# Designing a minibinder against a mycobacterial excisionase-family protein

The target is a DNA binding domain-containing protein of the excisionase family, from Mycobacteriaceae.

Target sequence: MSVLTEHTVLPPTGEAPDSRDLASALASDRKFHLVDESGHTFPLTAELQTVLAQALTALSAGQAVTLESLDTLLSTQEAANLLGISRPTLVKLLESGEIPFTKPGRHRRVQLQHLLDYQRLQREHRGEELATMTAEAADDDAYRAINGFTRTR

Starting binder: SEELEELIRRLEEQLAEIEERMQRLYKQKHRLYERYFREARRASPEDFREIKRRYRREMRRKMRQVFYLEDLADQVEEQLREAKRELEEEQSQ

The two are predicted to dock like this:
């Protein structure tokens, strides 16, 4: 069981009468307060309100929600699972420096933040990967020889 | 013995120095990664390839230094454990 699975909240199996309305209200520009049993009020910060709105919206749509600190340390196997790659491939990324890691007790640990940073960079630069592949194919004279293709101009 | 106590003191000093150097390297690694991340997020596709290539070269150099110091620290720690065990045996007799 991964660390991420341990912090997962599943959507309710029954209908929660006011969760849909609450999610909509929390997503608004309206300011909210929490009230305890003693009647003491606590303002919700904009950051907390955003987190709650996003979580409730997902749960109301029947989606599971996981909340994790970005400082959470993962094993190499857990990090590989999160990225959907093999553990040896993950280790190559760590050794190349593409994903930072620490090594307490001689075991590699990876911060969740750095895994997400890596995914973001890969998404933002997916076109660069495609352009590199196209350039390599264009340099292959075998394409010209096999297909008899000749540039007309 | 006085010789074992002096050896232990010397080894502890060596270990502290190695650990201080490692702390400085880890801070340098972190700053290097943060600079890379900021630059990479703003980069055009063309610039990104060069930014990543430069970063990998610099980080690989830092990683080699880290691995060297980690290996050295492991060796000093082993010698320290051995010397402390010998001192305990000597003092229990």

None of these binders has been made or assayed, so every structure and binding outcome here is a prediction.

## p.Arg41Gly/p.Phe48Pro

Problem: Assuming the p.Arg41Gly/p.Phe48Pro mutant were built, would it beat the starting binder, our working design, at binding the target?

Solution: Probably not; it is predicted to fall short. Binder Arg41, in the first helix, forms a salt bridge with target Glu124 and lies against target Arg120 despite their like charges. Binder Phe48, in the second helix, rests on target His125. The mutant has no reliable bound arrangement. Glycine and proline both tend to destabilize helices, so lost contacts or a disturbed fold at either site could be responsible.

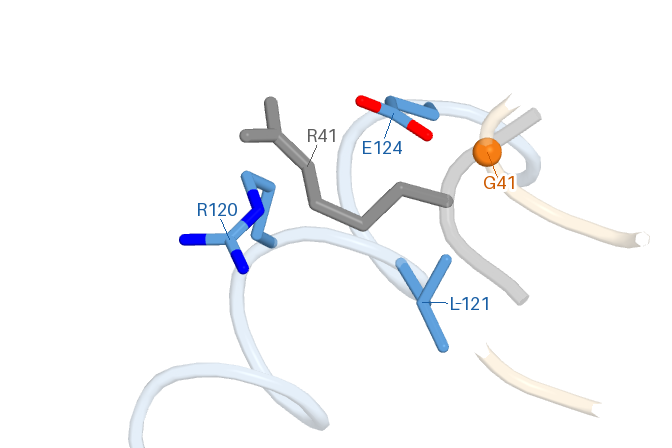
The p.Arg41Gly substitution near target Arg120, Leu121 and Glu124, with the old side chain gray, the new residue orange and the target's residues blue. In every panel, a dashed line is a polar contact in that particular model; a bond that most other predictions lack is treated as absent in the text.

## p.Arg56Tyr

Problem: Is p.Arg56Tyr an upgrade over the working design for binding?

Solution: No, it's a predicted downgrade. Arg56, in the binder's second helix, pairs with target Glu98, and with tyrosine there the binder cannot be placed with confidence. A neutral ring cannot form that salt bridge, which suggests that the positive charge matters.

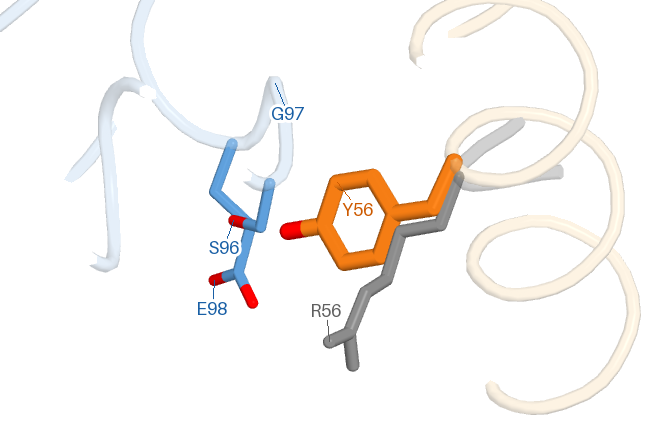
The p.Arg56Tyr mutant laid onto the earlier design's pose, beside target Ser96, Gly97 and Glu98.

## p.Pro45Gly

Problem: So if I introduce p.Pro45Gly, does binding go down?

Solution: No, predicted binding goes up sharply, and this becomes the working design. Pro45, in the loop between the binder's helices, only grazes target Glu128, whereas Gly45 hydrogen-bonds to it through the backbone. Glycine has an amide hydrogen and a flexibility that proline lacks, which may let the loop settle against the target.

Distant contacts shift too. Binder Tyr26 and His30 now meet target Lys103 and His114, respectively, and binder Tyr33 trades a hydrogen bond to target Asp117 for one to the backbone of target His114. Binder Lys52 and Tyr55 stop packing against target Glu98 and Gly97.

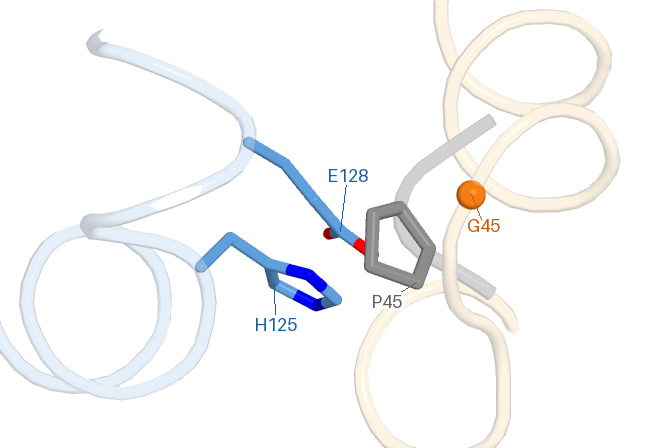
The p.Pro45Gly substitution with target His125 and Glu128.

## p.Phe48Tyr

Problem: If we built p.Phe48Tyr, would it bind better than the working design?

Solution: Probably not; they're predicted to be even, so Phe48 stays. Either binder ring lies against target His125 and Glu128, and tyrosine adds packing and a hydrogen bond with target Glu129. That bond may only repay the cost of taking both polar groups away from water.

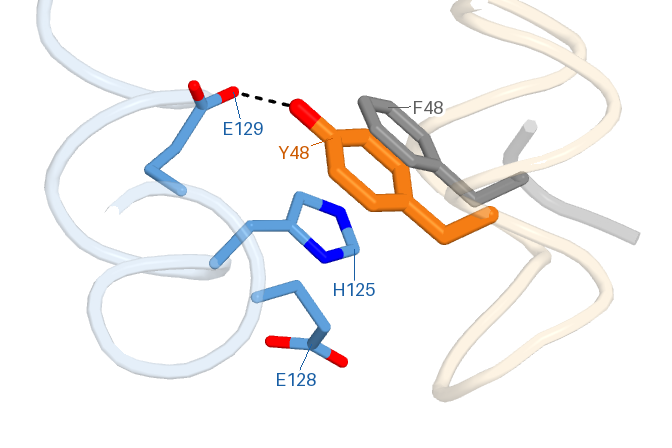
The p.Phe48Tyr substitution beside target His125, Glu128 and Glu129.

## p.Tyr36His

Problem: Does p.Tyr36His count as an upgrade for binding?

Solution: No, it's a large predicted downgrade, and we keep Tyr36. This residue of the binder's first helix leans on target Leu121, while the histidine mutant finds no convincing fit. A smaller, more polar ring is probably a poor partner for leucine's hydrocarbon side chain.

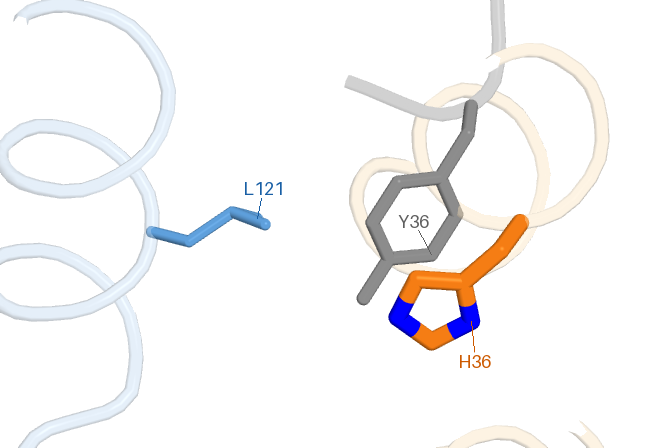
The p.Tyr36His substitution next to target Leu121.

## p.Gly45Lys/p.Met63Val

Problem: If I introduce p.Gly45Lys/p.Met63Val, does binding go down?

Solution: Yes, predicted binding drops steeply, and neither substitution is kept. Binder Gly45 makes the loop's backbone hydrogen bond to target Glu128, and binder Met63 reaches from the second helix to target Glu95 and Phe101. Where the mutant would sit is uncertain. Lysine may restrict the loop, and the short, branched valine may lack methionine's reach, but we cannot separate their effects.

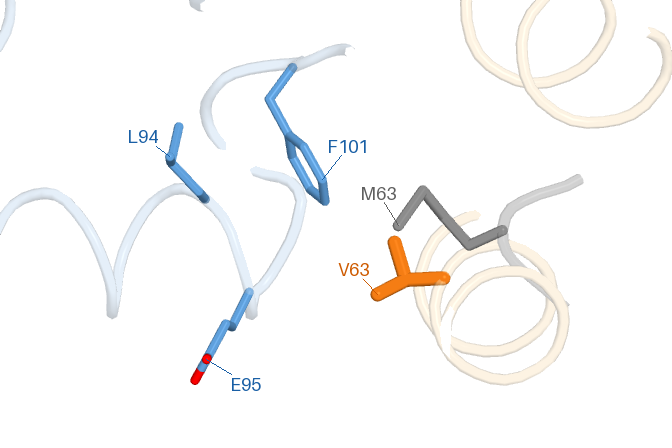
The p.Met63Val substitution with target Leu94, Glu95 and Phe101.

## p.Phe37Ile/p.Phe67Tyr

Problem: Suppose p.Phe37Ile/p.Phe67Tyr were built. Would it beat the working design at binding?

Solution: Probably not; it is expected to fall short, so we set it aside. Binder Phe37 touches target Asp117, Arg120 and Leu121, and isoleucine keeps all but Arg120. In the binder's second helix, Phe67 has no steady partner, and Tyr67 merely brushes target Glu95 and Lys103. Binder Met59 also comes away from target Gly97. Thinner packing overall may explain the decline, though neither substitution can be singled out.

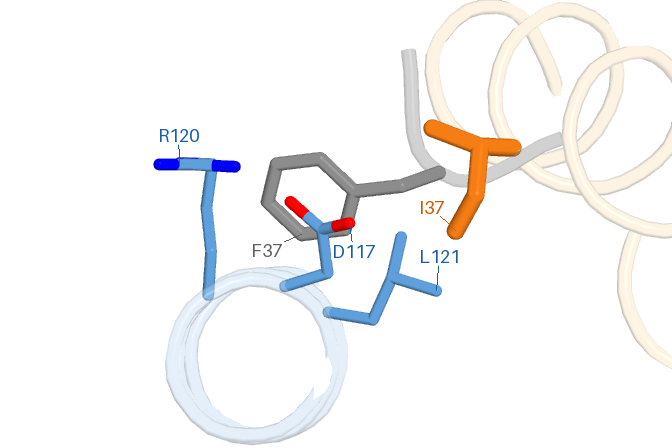
The p.Phe37Ile substitution beside target Asp117, Arg120 and Leu121.

## p.Tyr33Phe/p.Phe37Tyr

Problem: Is p.Tyr33Phe/p.Phe37Tyr an upgrade over the working design for binding?

Solution: Yes, it's a predicted upgrade, and both substitutions carry forward. In the binder's first helix, Tyr33 packs against target Pro100, His114 and Asp117 and hydrogen-bonds to the target backbone at His114 and Tyr118. Phe33 gives up those bonds, keeps the packing and extends it to Tyr118, so this site may suit a plain nonpolar ring.

Binder Tyr37 holds target Asp117 and Leu121 but loses Arg120, just as isoleucine does, so that contact appears dispensable. Elsewhere, binder Lys52 gains target Thr132, binder Tyr26 leaves target Lys103, and binder Lys29 loses its hydrogen bond to the backbone of target Phe101. The credit belongs to the two substitutions jointly.

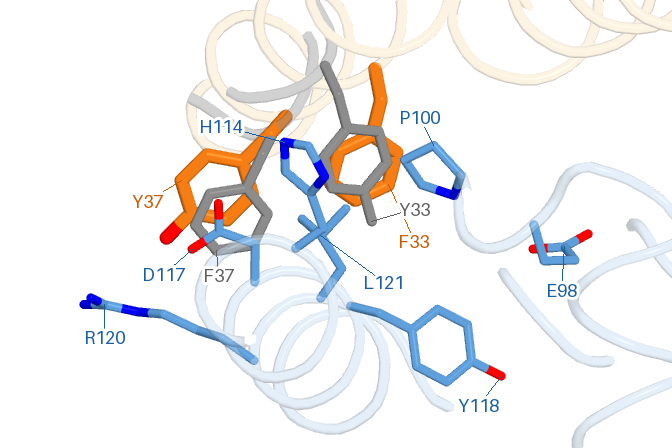
The p.Tyr33Phe/p.Phe37Tyr substitutions among target Pro100, His114, Asp117, Tyr118, Arg120 and Leu121.

## p.Tyr55Phe

Problem: So if I introduce p.Tyr55Phe, does binding go down?

Solution: Yes, computed binding drops a long way, and Tyr55 stays. From the binder's second helix it hydrogen-bonds to the backbone of target Gly97, and the phenylalanine mutant yields no dependable complex. Since only the hydroxyl is removed, that bond probably anchors the helix to the target's loop.

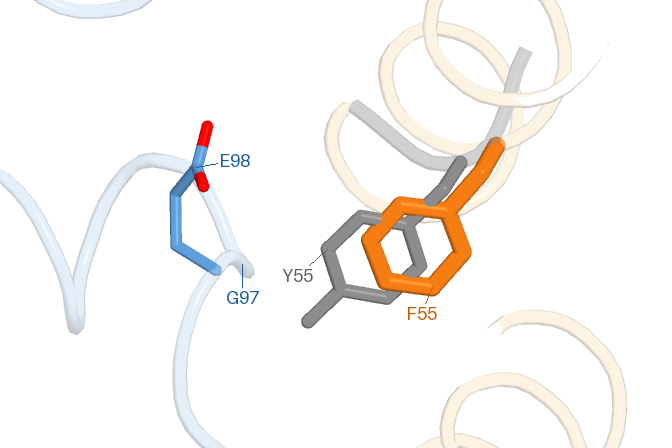
The p.Tyr55Phe substitution near target Gly97 and Glu98.

## p.Lys29Gln

Problem: Assuming p.Lys29Gln were built, would it beat the working design at binding the target?

Solution: Most likely, yes; it is predicted to bind better and becomes the working design. Lys29, in the binder's first helix, only skims target Pro100 and Phe101. Gln29 settles on Pro100 and hydrogen-bonds to the Phe101 backbone, so a shorter, neutral amide seems to suit this loop.

Nearby, binder Tyr26 gains packing with target Phe101 and Lys103, and binder His30 also bonds to the Phe101 backbone. The improvement comes despite lost salt bridges from binder Glu70 and Asp74 to target Lys103 and Arg106, respectively.

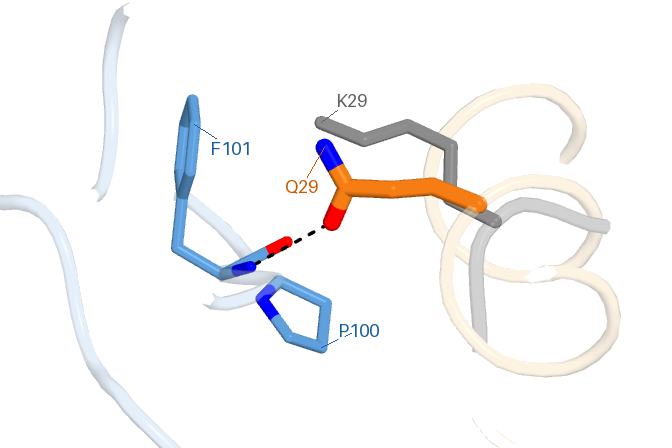
The p.Lys29Gln substitution with target Pro100 and Phe101.

## p.Glu19Tyr

Problem: Would p.Glu19Tyr be an upgrade for binding?

Solution: No, the prediction is a sideways move, so we keep Glu19. At this position in the binder's first helix, neither side chain makes lasting contact with the target, which presumably leaves the ring nothing to work on. Binder Met63 loses contact with target Gly97 at no evident cost.

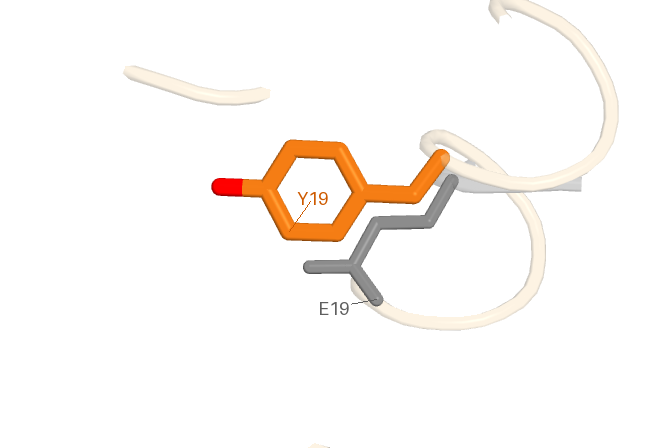
The p.Glu19Tyr substitution, with no target residue near enough to draw.

## p.Phe48Tyr/p.Glu77Tyr

Problem: If I bring in p.Phe48Tyr/p.Glu77Tyr, does binding go down?

Solution: No, modelled binding holds steady, and the working design is unchanged. Binder Phe48 covers target His125, Glu128 and Glu129, while Tyr48 here retains only His125. Farther along the binder's second helix, Glu77 has no regular partner, but Tyr77 lies against target Arg106. The gain and loss may cancel, or both may be minor.

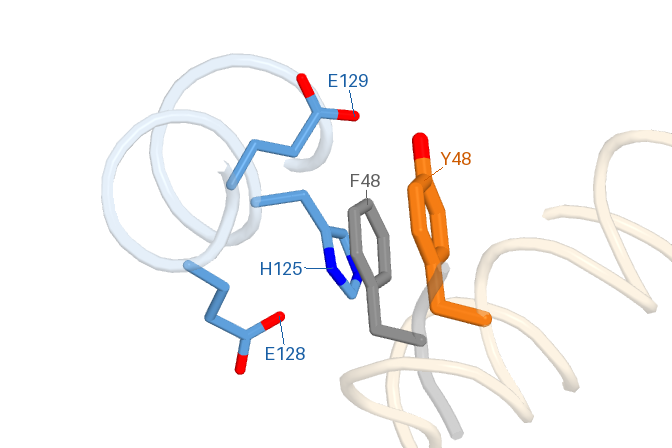
The p.Phe48Tyr substitution from this pair, with target His125, Glu128 and Glu129.

## p.Gln23Arg

Problem: Were p.Gln23Arg built, would it outdo the working design at binding?

Solution: Probably not; they're computed to be even, and Gln23 remains. From the binder's first helix it makes glancing contact with target Thr102 and Lys103, and arginine makes none that persists. This position seems too peripheral to contribute much.

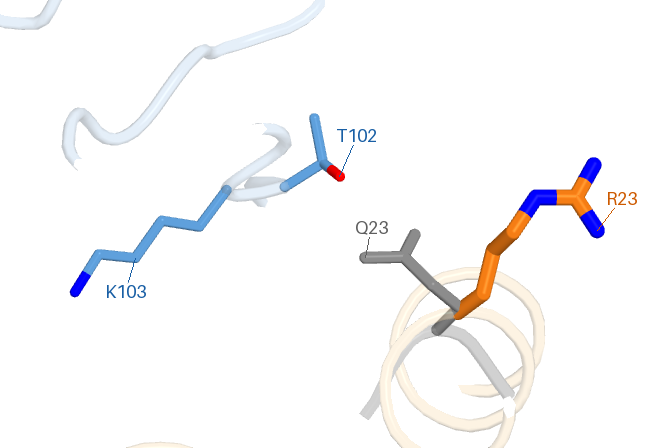
The p.Gln23Arg substitution near target Thr102 and Lys103.

## p.His30Phe

Problem: Is p.His30Phe an upgrade over the working design for binding?

Solution: No, it's a predicted sideways move and is not adopted. Binder His30 sits against target Pro100 and His114 and hydrogen-bonds to the backbone of target Phe101. Phenylalanine forfeits the bond but spreads its packing to target Phe101 and Thr102. Meanwhile, binder Arg41 gains target Leu121, and binder Met63 loses target Gly97. Broader packing plausibly makes up for the missing polar contact.

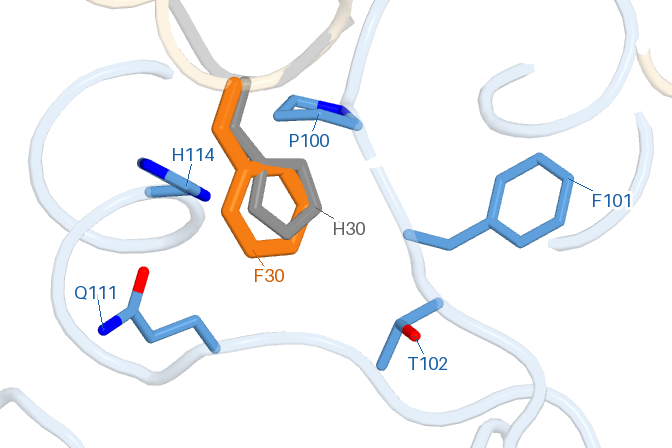
The p.His30Phe substitution among target Pro100, Phe101, Thr102, Gln111 and His114.

## p.Phe48Tyr in the updated design

Problem: So if I now introduce p.Phe48Tyr by itself, does binding go down?

Solution: No, predicted binding holds steady, and we stay with Phe48. Binder Tyr48 preserves the packing against target His125, Glu128 and Glu129 and adds a hydrogen bond to Glu129, which binder Lys52 now packs against too. Again the ring appears to do the work, with little return on the hydroxyl.

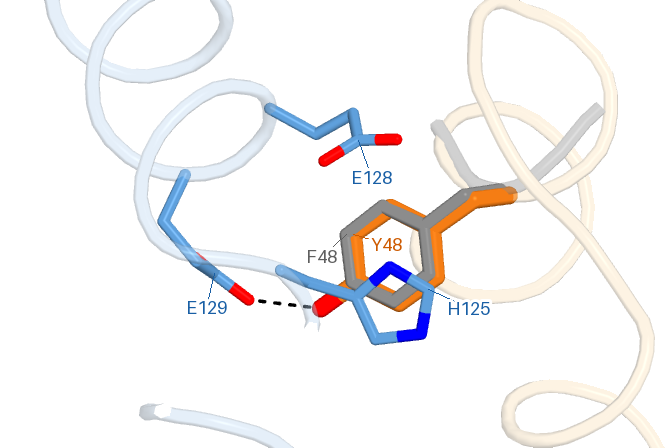
The p.Phe48Tyr substitution alongside target His125, Glu128 and Glu129.

## p.Glu77Tyr

Problem: Assuming p.Glu77Tyr were built alone, would it beat the working design at binding?

Solution: Probably not; we expect a tie, so Glu77 stays. The binder's glutamate has no stable contact, and tyrosine only just reaches target Arg106, while binder Asp74 regains its salt bridge to that arginine. Both halves of the earlier pair are thus neutral on their own, and contacts with target Arg106 seem to offer little.

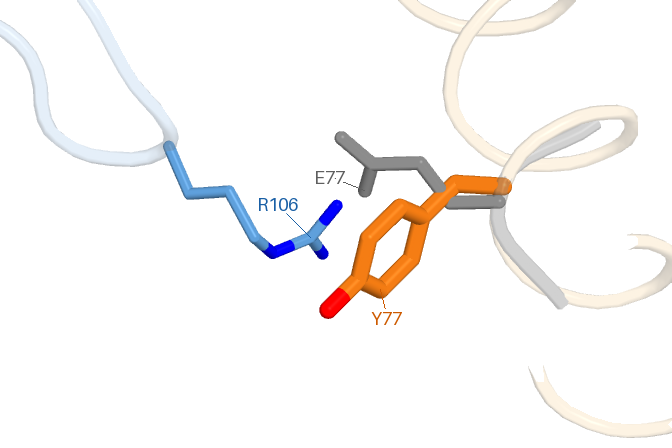
The p.Glu77Tyr substitution beside target Arg106, with the old binder laid onto the new pose.

## p.Glu70Arg

Problem: Is p.Glu70Arg an upgrade for binding?

Solution: No, it's a predicted downgrade, and we keep Glu70. From the binder's second helix, it forms a salt bridge with target Arg108. Arginine instead lies along target Lys103 and Gly105 and hydrogen-bonds to the backbone of target Pro104.

Binder Tyr26 and Tyr55 gain hydrogen bonds to the target backbone at Lys103 and Glu98, and binder His30 gains one to target His114. However, Tyr26 loses its packing with target Phe101, and binder Gln29 and His30 lose theirs with target Pro100. The new bonds apparently cannot repay that packing and the reversal of charge beside a basic loop.

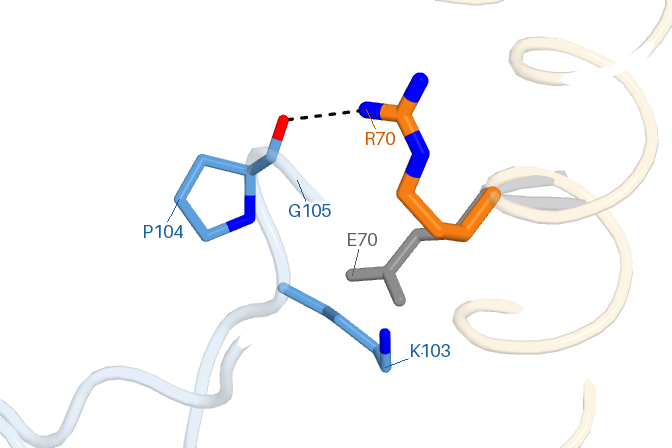
The p.Glu70Arg substitution near target Lys103, Pro104 and Gly105, with the old binder laid onto the new pose.

## The design with p.Lys29Gln/p.Tyr33Phe/p.Phe37Tyr/p.Pro45Gly

The best design overall carries these four substitutions. It is predicted to bind far better than the starting binder, and its interface is modelled with confidence.

Final binder: SEELEELIRRLEEQLAEIEERMQRLYKQQHRLFERYYREARRASGEDFREIKRRYRREMRRKMRQVFYLEDLADQVEEQLREAKRELEEEQSQ

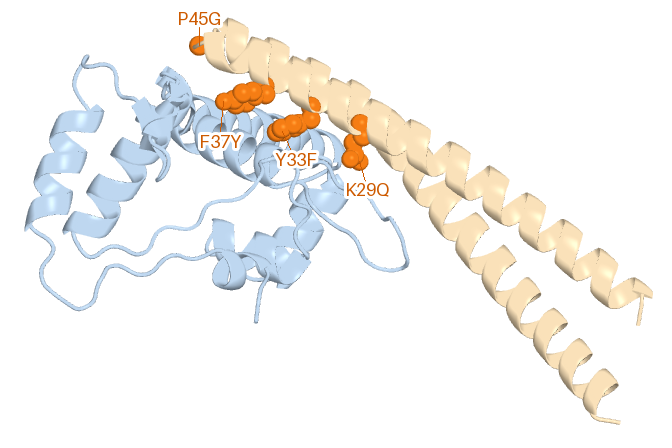
The whole final complex, with the target pale blue, the binder pale orange and the side chains that differ from the start as orange spheres.

## What does this target want from a binder?

Along the binder's first helix, the predictions favor aromatic packing: Phe33 against target Pro100, His114, Asp117 and Tyr118, with binder Tyr36 and Tyr37 on target Leu121. The choice of Phe33 and Tyr37 is supported only as a pair. Facing the target's loop at Pro100 and Phe101, they favor a neutral amide at binder position 29, accompanied by Tyr26 and either histidine or phenylalanine at 30.

In the binder's loop they favor Gly45, whose backbone reaches target Glu128. In its second helix they favor phenylalanine or tyrosine at 48 against target His125, and the Tyr55 hydroxyl for the backbone of target Gly97. They also favor complementary charges: binder Arg56 pairs with target Glu98 at the start and Glu136 in the final complex, and binder Glu70 pairs with target Arg108.

The predictions argue against histidine at binder position 36, phenylalanine at 55, tyrosine at 56 and arginine at 70, and against the combinations p.Arg41Gly/p.Phe48Pro, p.Gly45Lys/p.Met63Val and p.Phe37Ile/p.Phe67Tyr. The substitutions tried at the binder's outlying positions 19, 23 and 77 bring no predicted gain.